Designing a minibinder for a YlxQ family protein

The target is a YlxQ family RNA-binding protein from Bacillales.

Target sequence: MKKQSNWESILGLAQRAGKIISGEELVVREIRRKKARLVLLAGDASENTKKKITDKAHYYKVPVVFVDNRASLGHAIGKEHRVTAAVLDEGFANKLIAILGQ

Starting binder sequence: MEKEKFEKIYELLKKNYPKDPEGRLMMIYAKQYIKFGNIKYHYYKIREFLKKYMPEAYEELFKDD

In silico complex, binder last:
Amino acid sequence: MKKQSNWESILGLAQRAGKIISGEELVVREIRRKKARLVLLAGDASENTKKKITDKAHYYKVPVVFVDNRASLGHAIGKEHRVTAAVLDEGFANKLIAILGQ
Amino acid sequence: MEKEKFEKIYELLKKNYPKDPEGRLMMIYAKQYIKFGNIKYHYYKIREFLKKYMPEAYEELFKDD
Repeated sequence: MKKQSNWESILGLAQRAGKIISGEELVVREIRRKKARLVLLAGDASENTKKKITDKAHYYKVPVVFVDNRASLGHAIGKEHRVTAAVLDEGFANKLIAILGQ
Repeated sequence: MEKEKFEKIYELLKKNYPKDPEGRLMMIYAKQYIKFGNIKYHYYKIREFLKKYMPEAYEELFKDD
């Protein structure tokens, strides 16, 4: 049984608070709208997806952090598989960055 | 050798930028480089940060690049 980490728990709280969106097109949209405060990318995302998301995030100065895989990211937000998600709240984004940087 | 270098980078950032948001992001990038392997995005973001803010460390750590 996979042990749930601190970042998965925080992401789940952010999802329940309505502060997460997922899916490549929606993440790009929220980056462009300057609403995304943190972008999460699955480590097993395709190279094309990684490049598209990191290029947009870099241009708009949004931090990007990788997580293990699309199953882990999806599970954390109550879905099956997600290659990317955006955190729309600065408080949750800062907490995730702090936990992932430990 | 790359893993050891990025472990050193992580400790350097932790010591010098423990509460700085950009520094903490670079700490994440160093750990993720170690965990996921050669991710080009993280490699170049770390190089940019060190070159700008810690040039002596940059020269020592990347002198062969």

All structures and binding effects here come from computation rather than measurement.

Does the Y10F, I28K, Y41F variant hold the target more tightly than the starting binder? These positions lie in the binder's first, second and third helices, respectively. The starting binder has no reliable placement on the target, so their contacts are unknown.

Result: Seemingly not; its predicted grip loosens. Removing two hydroxyls and adding a charge leaves the binder unplaced, with no contacts to explain the decline.

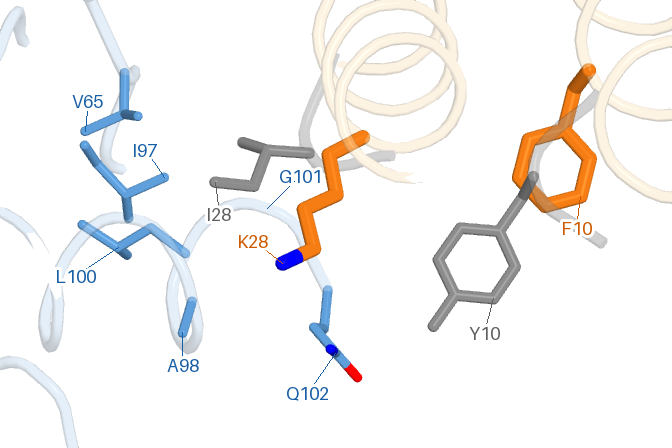
Binder mutations I28K and Y10F near target V65, I97, A98 and L100–Q102, with old side chains gray, new ones orange and target residues blue. Each close-up shows one of several predicted models, with close polar atoms joined by dashes; only those that persist from model to model count as bonds in the text.

What is the impact of I28W on binding strength? It swaps a branched second-helix side chain, with no known partner, for a large aromatic one.

Result: Predicted binding strength decreases. The placement stays uncertain, and the cause is unclear.

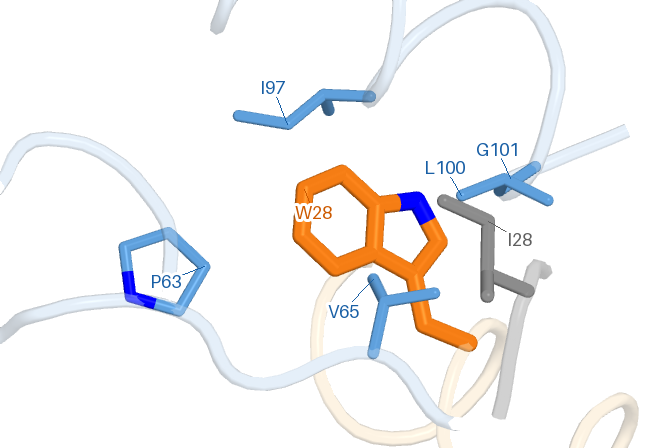
Binder mutation I28W with target P63, V65, I97, L100 and G101.

Would the R24A variant outcompete the parent sequence, the best design so far? R24 is a long, charged second-helix residue without established contacts.

Result: No, it is predicted to lose. Trimming the side chain to a methyl group yields no dependable interface to interpret.

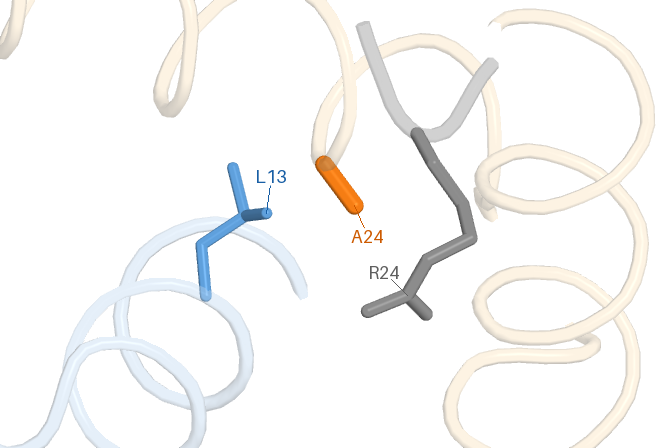
Binder mutation R24A near target L13, with the old binder overlaid on the new pose.

Keep, cut or indifferent on R24Y, Y29F and Q32M? All three make the second helix less polar, at positions with no known partners.

Result: Cut; predicted binding worsens. The greasier helix still finds no clear site, and the starting binder remains the parent sequence.

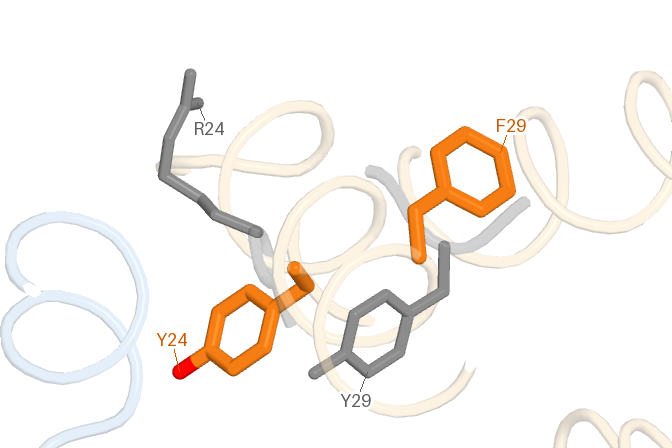
Binder mutations R24Y and Y29F, with the old binder overlaid on the new pose and no target residue close enough to draw.

Does the F36Y, Y41P, H42Y variant grip more tightly? F36 sits in the loop before the third helix, and Y41 and H42 lie early in that helix. None has defined contacts.

Result: Seemingly yes, by a large predicted margin, and this becomes the parent sequence. The binder now has a well-defined position. Its Y36 rests against target G43 and F66 and hydrogen-bonds through its backbone to target K50. Its P41 meets target helix residues T54 and H58. Its Y42 lies against target V64 and F66 and hydrogen-bonds to the V64 backbone. Tyrosine plausibly suits this strand by offering both a nonpolar ring and a hydrogen-bonding group, but the three mutations share the credit.

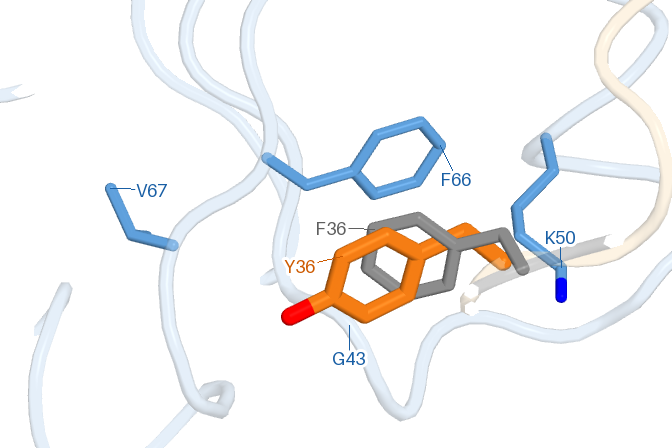
Binder mutation F36Y with target G43, K50, F66 and V67, the old binder overlaid on the new pose.

How do R24Q, Y29R and Y42S affect binding strength? Binder R24 touches target A98 and hydrogen-bonds to its backbone, Y29 grazes target P63 and V64, and Y42 engages target V64 and F66.

Result: Predicted binding strength decreases sharply, and the binder loses its defined position. Removing two rings from beside a nonpolar strand may be responsible, though shortening R24 could also contribute.

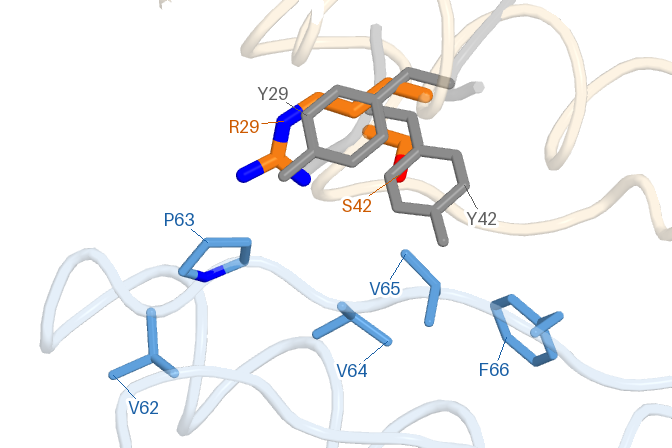
Binder mutations Y42S and Y29R beside target V62 through F66.

Would the P21I, Q32H, Y42Q variant outcompete the parent sequence? In the binder's second helix, P21 only brushes target I97, while Q32 contacts target F66 and hydrogen-bonds to its backbone. Y42 covers target V64 and F66.

Result: No, it is predicted to lose badly. Binder I21 reaches target N94, I97 and A98, H32 retains the F66 contacts and adds V65, and R24 gains target G101. Binder Q42 keeps the V64 hydrogen bond but loses the ring's packing. The binder's Y36 bond to target K50 and K45 contact with target H58 also disappear. These losses apparently outweigh the gains, with no single mutation identifiable as the cause.

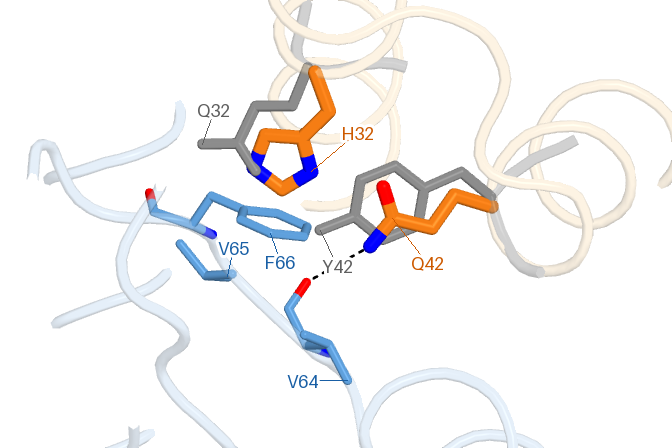
Binder mutations Q32H and Y42Q with target V64, V65 and F66.

What is the call on I28V, P41Y and K45R: keep, cut or indifferent? Binder I28 nestles among target V65, I97, L100 and G101. In the third helix, P41 touches target T54 and H58, and K45 touches H58.

Result: Indifferent; predicted binding is about flat, so the parent sequence stays. Binder V28 no longer reaches target G101, Y41 keeps only H58, and R45 has no lasting partner. The binder also loses R24's bond to target A98 and I39's contact with target T54. A new hydrogen bond from binder Y10 to the target G101 backbone may compensate.

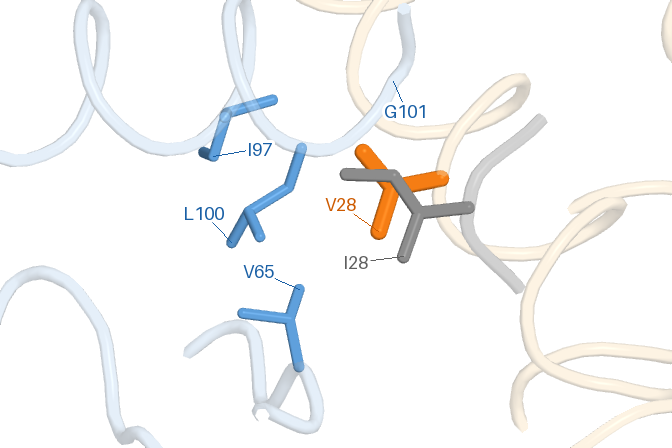
Binder mutation I28V with target V65, I97, L100 and G101.

Does the R24V, P41L, Y42E variant hold on more tightly? The original residues engage target A98, the T54–H58 pair and the V64–F66 pair, respectively.

Result: Seemingly not; its predicted grip loosens greatly, and no reliable placement remains. Valine cannot supply a side-chain hydrogen bond, and glutamate would bring charge to a nonpolar patch. Either could matter, as could the added leucine.

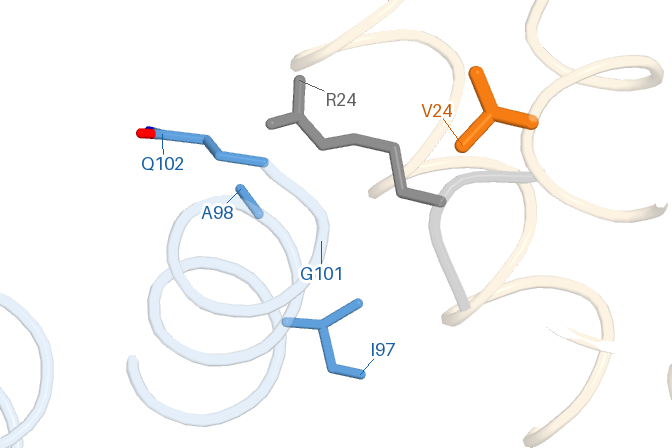
Binder mutation R24V with target I97, A98, G101 and Q102, the variant overlaid on the earlier design's pose.

What does P41G alone do to binding strength? The binder's proline ring sits against target T54 and H58.

Result: Predicted binding strength decreases steeply. Glycine makes no persistent contact, and the binder also loses Y36's bond to target K50 and I39's contact with target T54. Since tyrosine was tolerated here alongside other mutations, the position probably needs a side chain that reaches the target helix, though not necessarily proline. Glycine's flexibility may also unsettle the preceding loop.

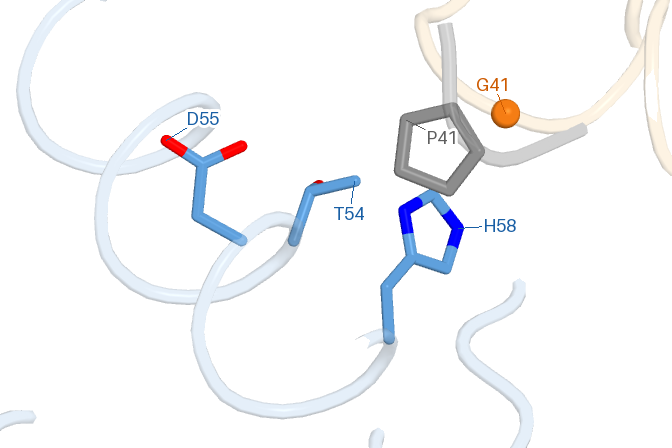
Binder mutation P41G with target T54, D55 and H58.

Would the P21L variant outcompete the parent sequence? Binder P21, early in the second helix, makes only glancing contact with target I97.

Result: Yes, it is predicted to win, and it becomes the parent sequence. L21 settles against target N94 and I97, probably because its longer nonpolar side chain spans a gap that proline leaves. Isoleucine also reached these residues, but its companion mutations may have masked any benefit.

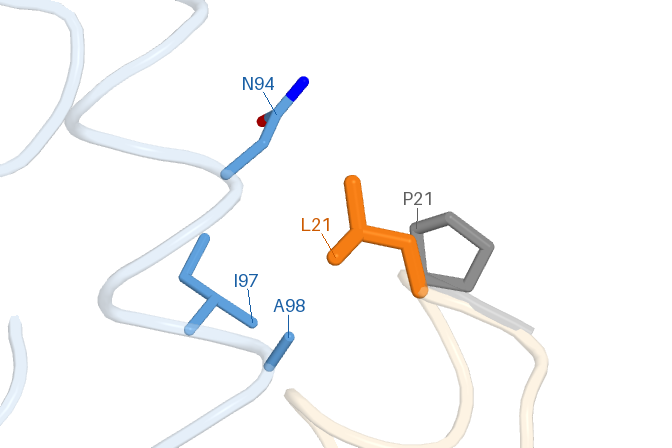
Binder mutation P21L with target N94, I97 and A98.

Keep, cut or indifferent on R24F, I28L and K31L? Binder R24 and K31 hydrogen-bond to the target backbone at A98 and Q102, respectively. Between them, I28 contacts target V65, I97, L100 and G101.

Result: Cut; predicted binding worsens greatly, and the placement becomes uncertain. Exposed backbone carbonyls at the end of a helix often favor positive hydrogen-bond donors, so losing both basic side chains is a plausible cause. Leucine's different branching may also matter.

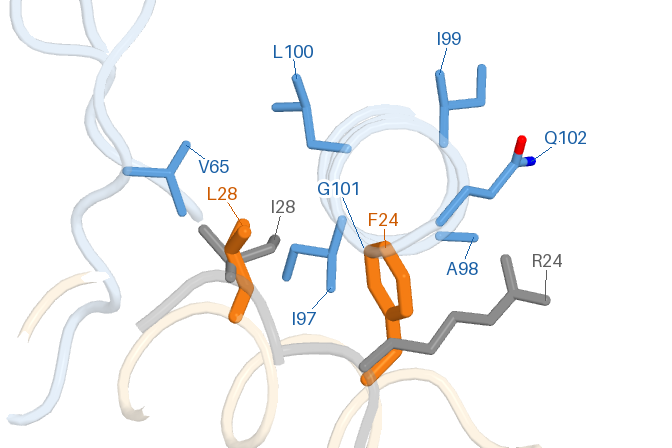
Binder mutations I28L and R24F with target V65 and I97 through Q102, the variant overlaid on the earlier design's pose.

Does the Q32H variant hold the target more tightly? Binder Q32 lies against target F66 and hydrogen-bonds to its backbone.

Result: Seemingly not; its predicted grip is far looser. H32 keeps both interactions and adds target V65. However, binder Y36 loses its bond to target K50, I39 loses target T54, and Y42 no longer packs against target V64. The stiffer ring may preserve its own hydrogen bond by displacing the binder's loop and third helix.

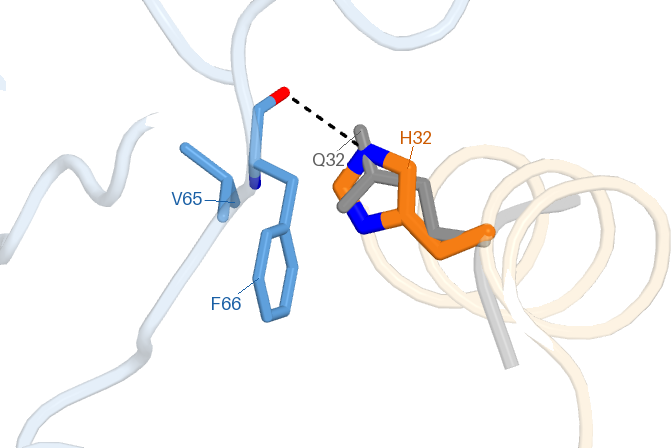
Binder mutation Q32H with target V65 and F66.

What is the impact of Q32N, Y36F and K45I together? Binder Q32 engages target F66, Y36 contacts target G43, F66 and K50, and K45 leans on target H58.

Result: Predicted binding strength decreases. Binder N32 and I45 retain the old contacts. F36 touches target G43, F66 and D68 but lacks the K50 bond, and Y42 loses its packing against target V64. A new salt bridge between binder K35 and target D68 apparently falls short of compensating.

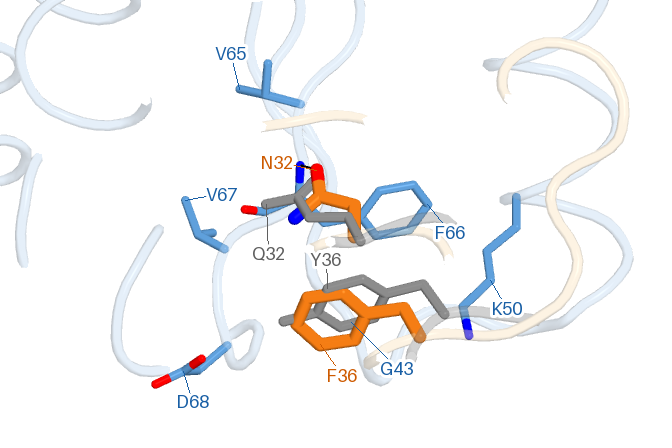
Binder mutations Y36F and Q32N with target G43, K50 and V65 through D68.

Would the L25W, Y36N, Y42I variant outcompete the parent sequence? Binder L25, in the second helix, contacts target P63 and I97. Y36 and Y42 both rest on target F66, with hydrogen bonds to target K50 and V64, respectively.

Result: No, it is predicted to lose heavily, with no dependable placement. Both rings around target F66 are gone, and tryptophan may crowd the leucine's site, but these effects cannot be separated.

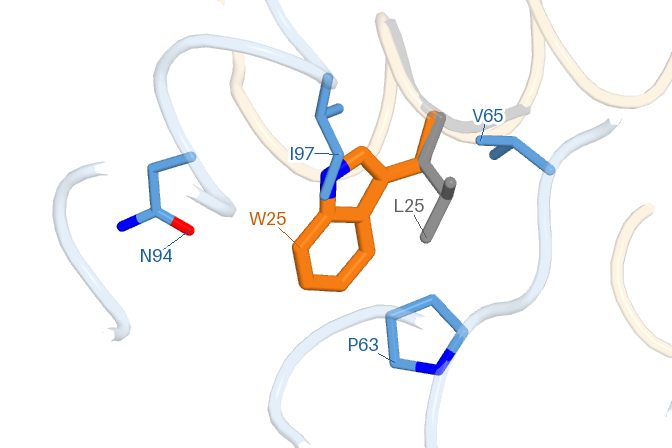
Binder mutation L25W with target P63, V65, N94 and I97, the variant overlaid on the earlier design's pose.

Keep, cut or indifferent on Q32N alone? It removes one methylene from the binder side chain that touches target F66 and bonds to its backbone.

Result: Cut; predicted binding worsens greatly. N32 keeps both F66 interactions, yet binder Y36 loses its bond to target K50, P41 loses target T54, and K45 loses target H58. As with histidine, the hydrogen bond survives while contacts elsewhere suffer, suggesting that glutamine's reach sets a favorable spacing. The milder decline with Y36F and K45I implies that those mutations together offset some of the damage.

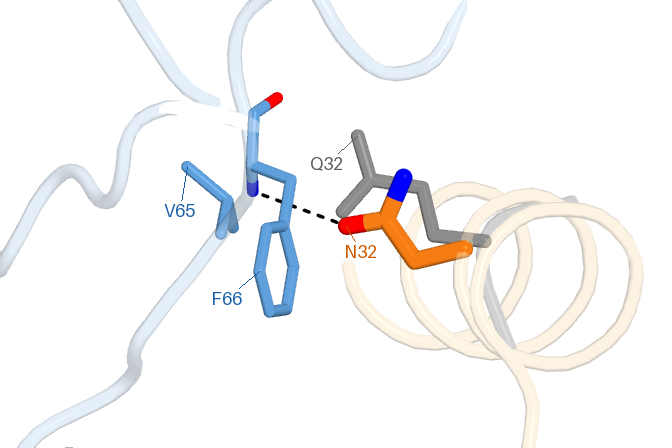
Binder mutation Q32N with target V65 and F66.

The best design carries P21L, F36Y, Y41P and H42Y, and is predicted to bind far better than the starting binder, with a confidently modelled interface.

Final binder sequence: MEKEKFEKIYELLKKNYPKDLEGRLMMIYAKQYIKYGNIKPYYYKIREFLKKYMPEAYEELFKDD

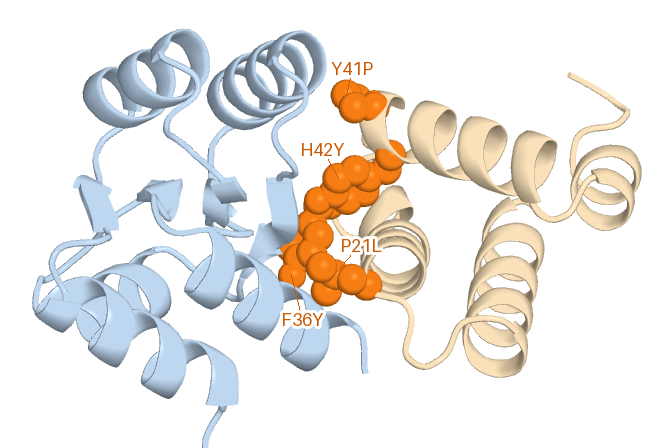
The final complex, with the target pale blue, the binder pale orange and side chains that differ from the start as orange spheres.

Along the target's V64–F66 strand, the predictions favor glutamine at binder position 32 and tyrosines at 36 and 42, combining packing around F66 with hydrogen bonds to the target backbone. The evidence for glutamine is direct, while the tyrosines were only changed in combination. Against the target's T54–H58 helix, they favor a side chain such as proline at binder position 41, supported by binder I39 and K45.

Around target I97, the predictions favor aliphatic residues: binder L21, L25 and I28. Binder R24 and K31 supply hydrogen bonds to the target backbone at A98 and Q102, though their individual worth is unresolved. The predictions argue against glycine at binder position 41, histidine or asparagine at 32, and combinations that remove the ring at 42 or both basic donors. They favor keeping the whole interface seated over adding a contact in one spot.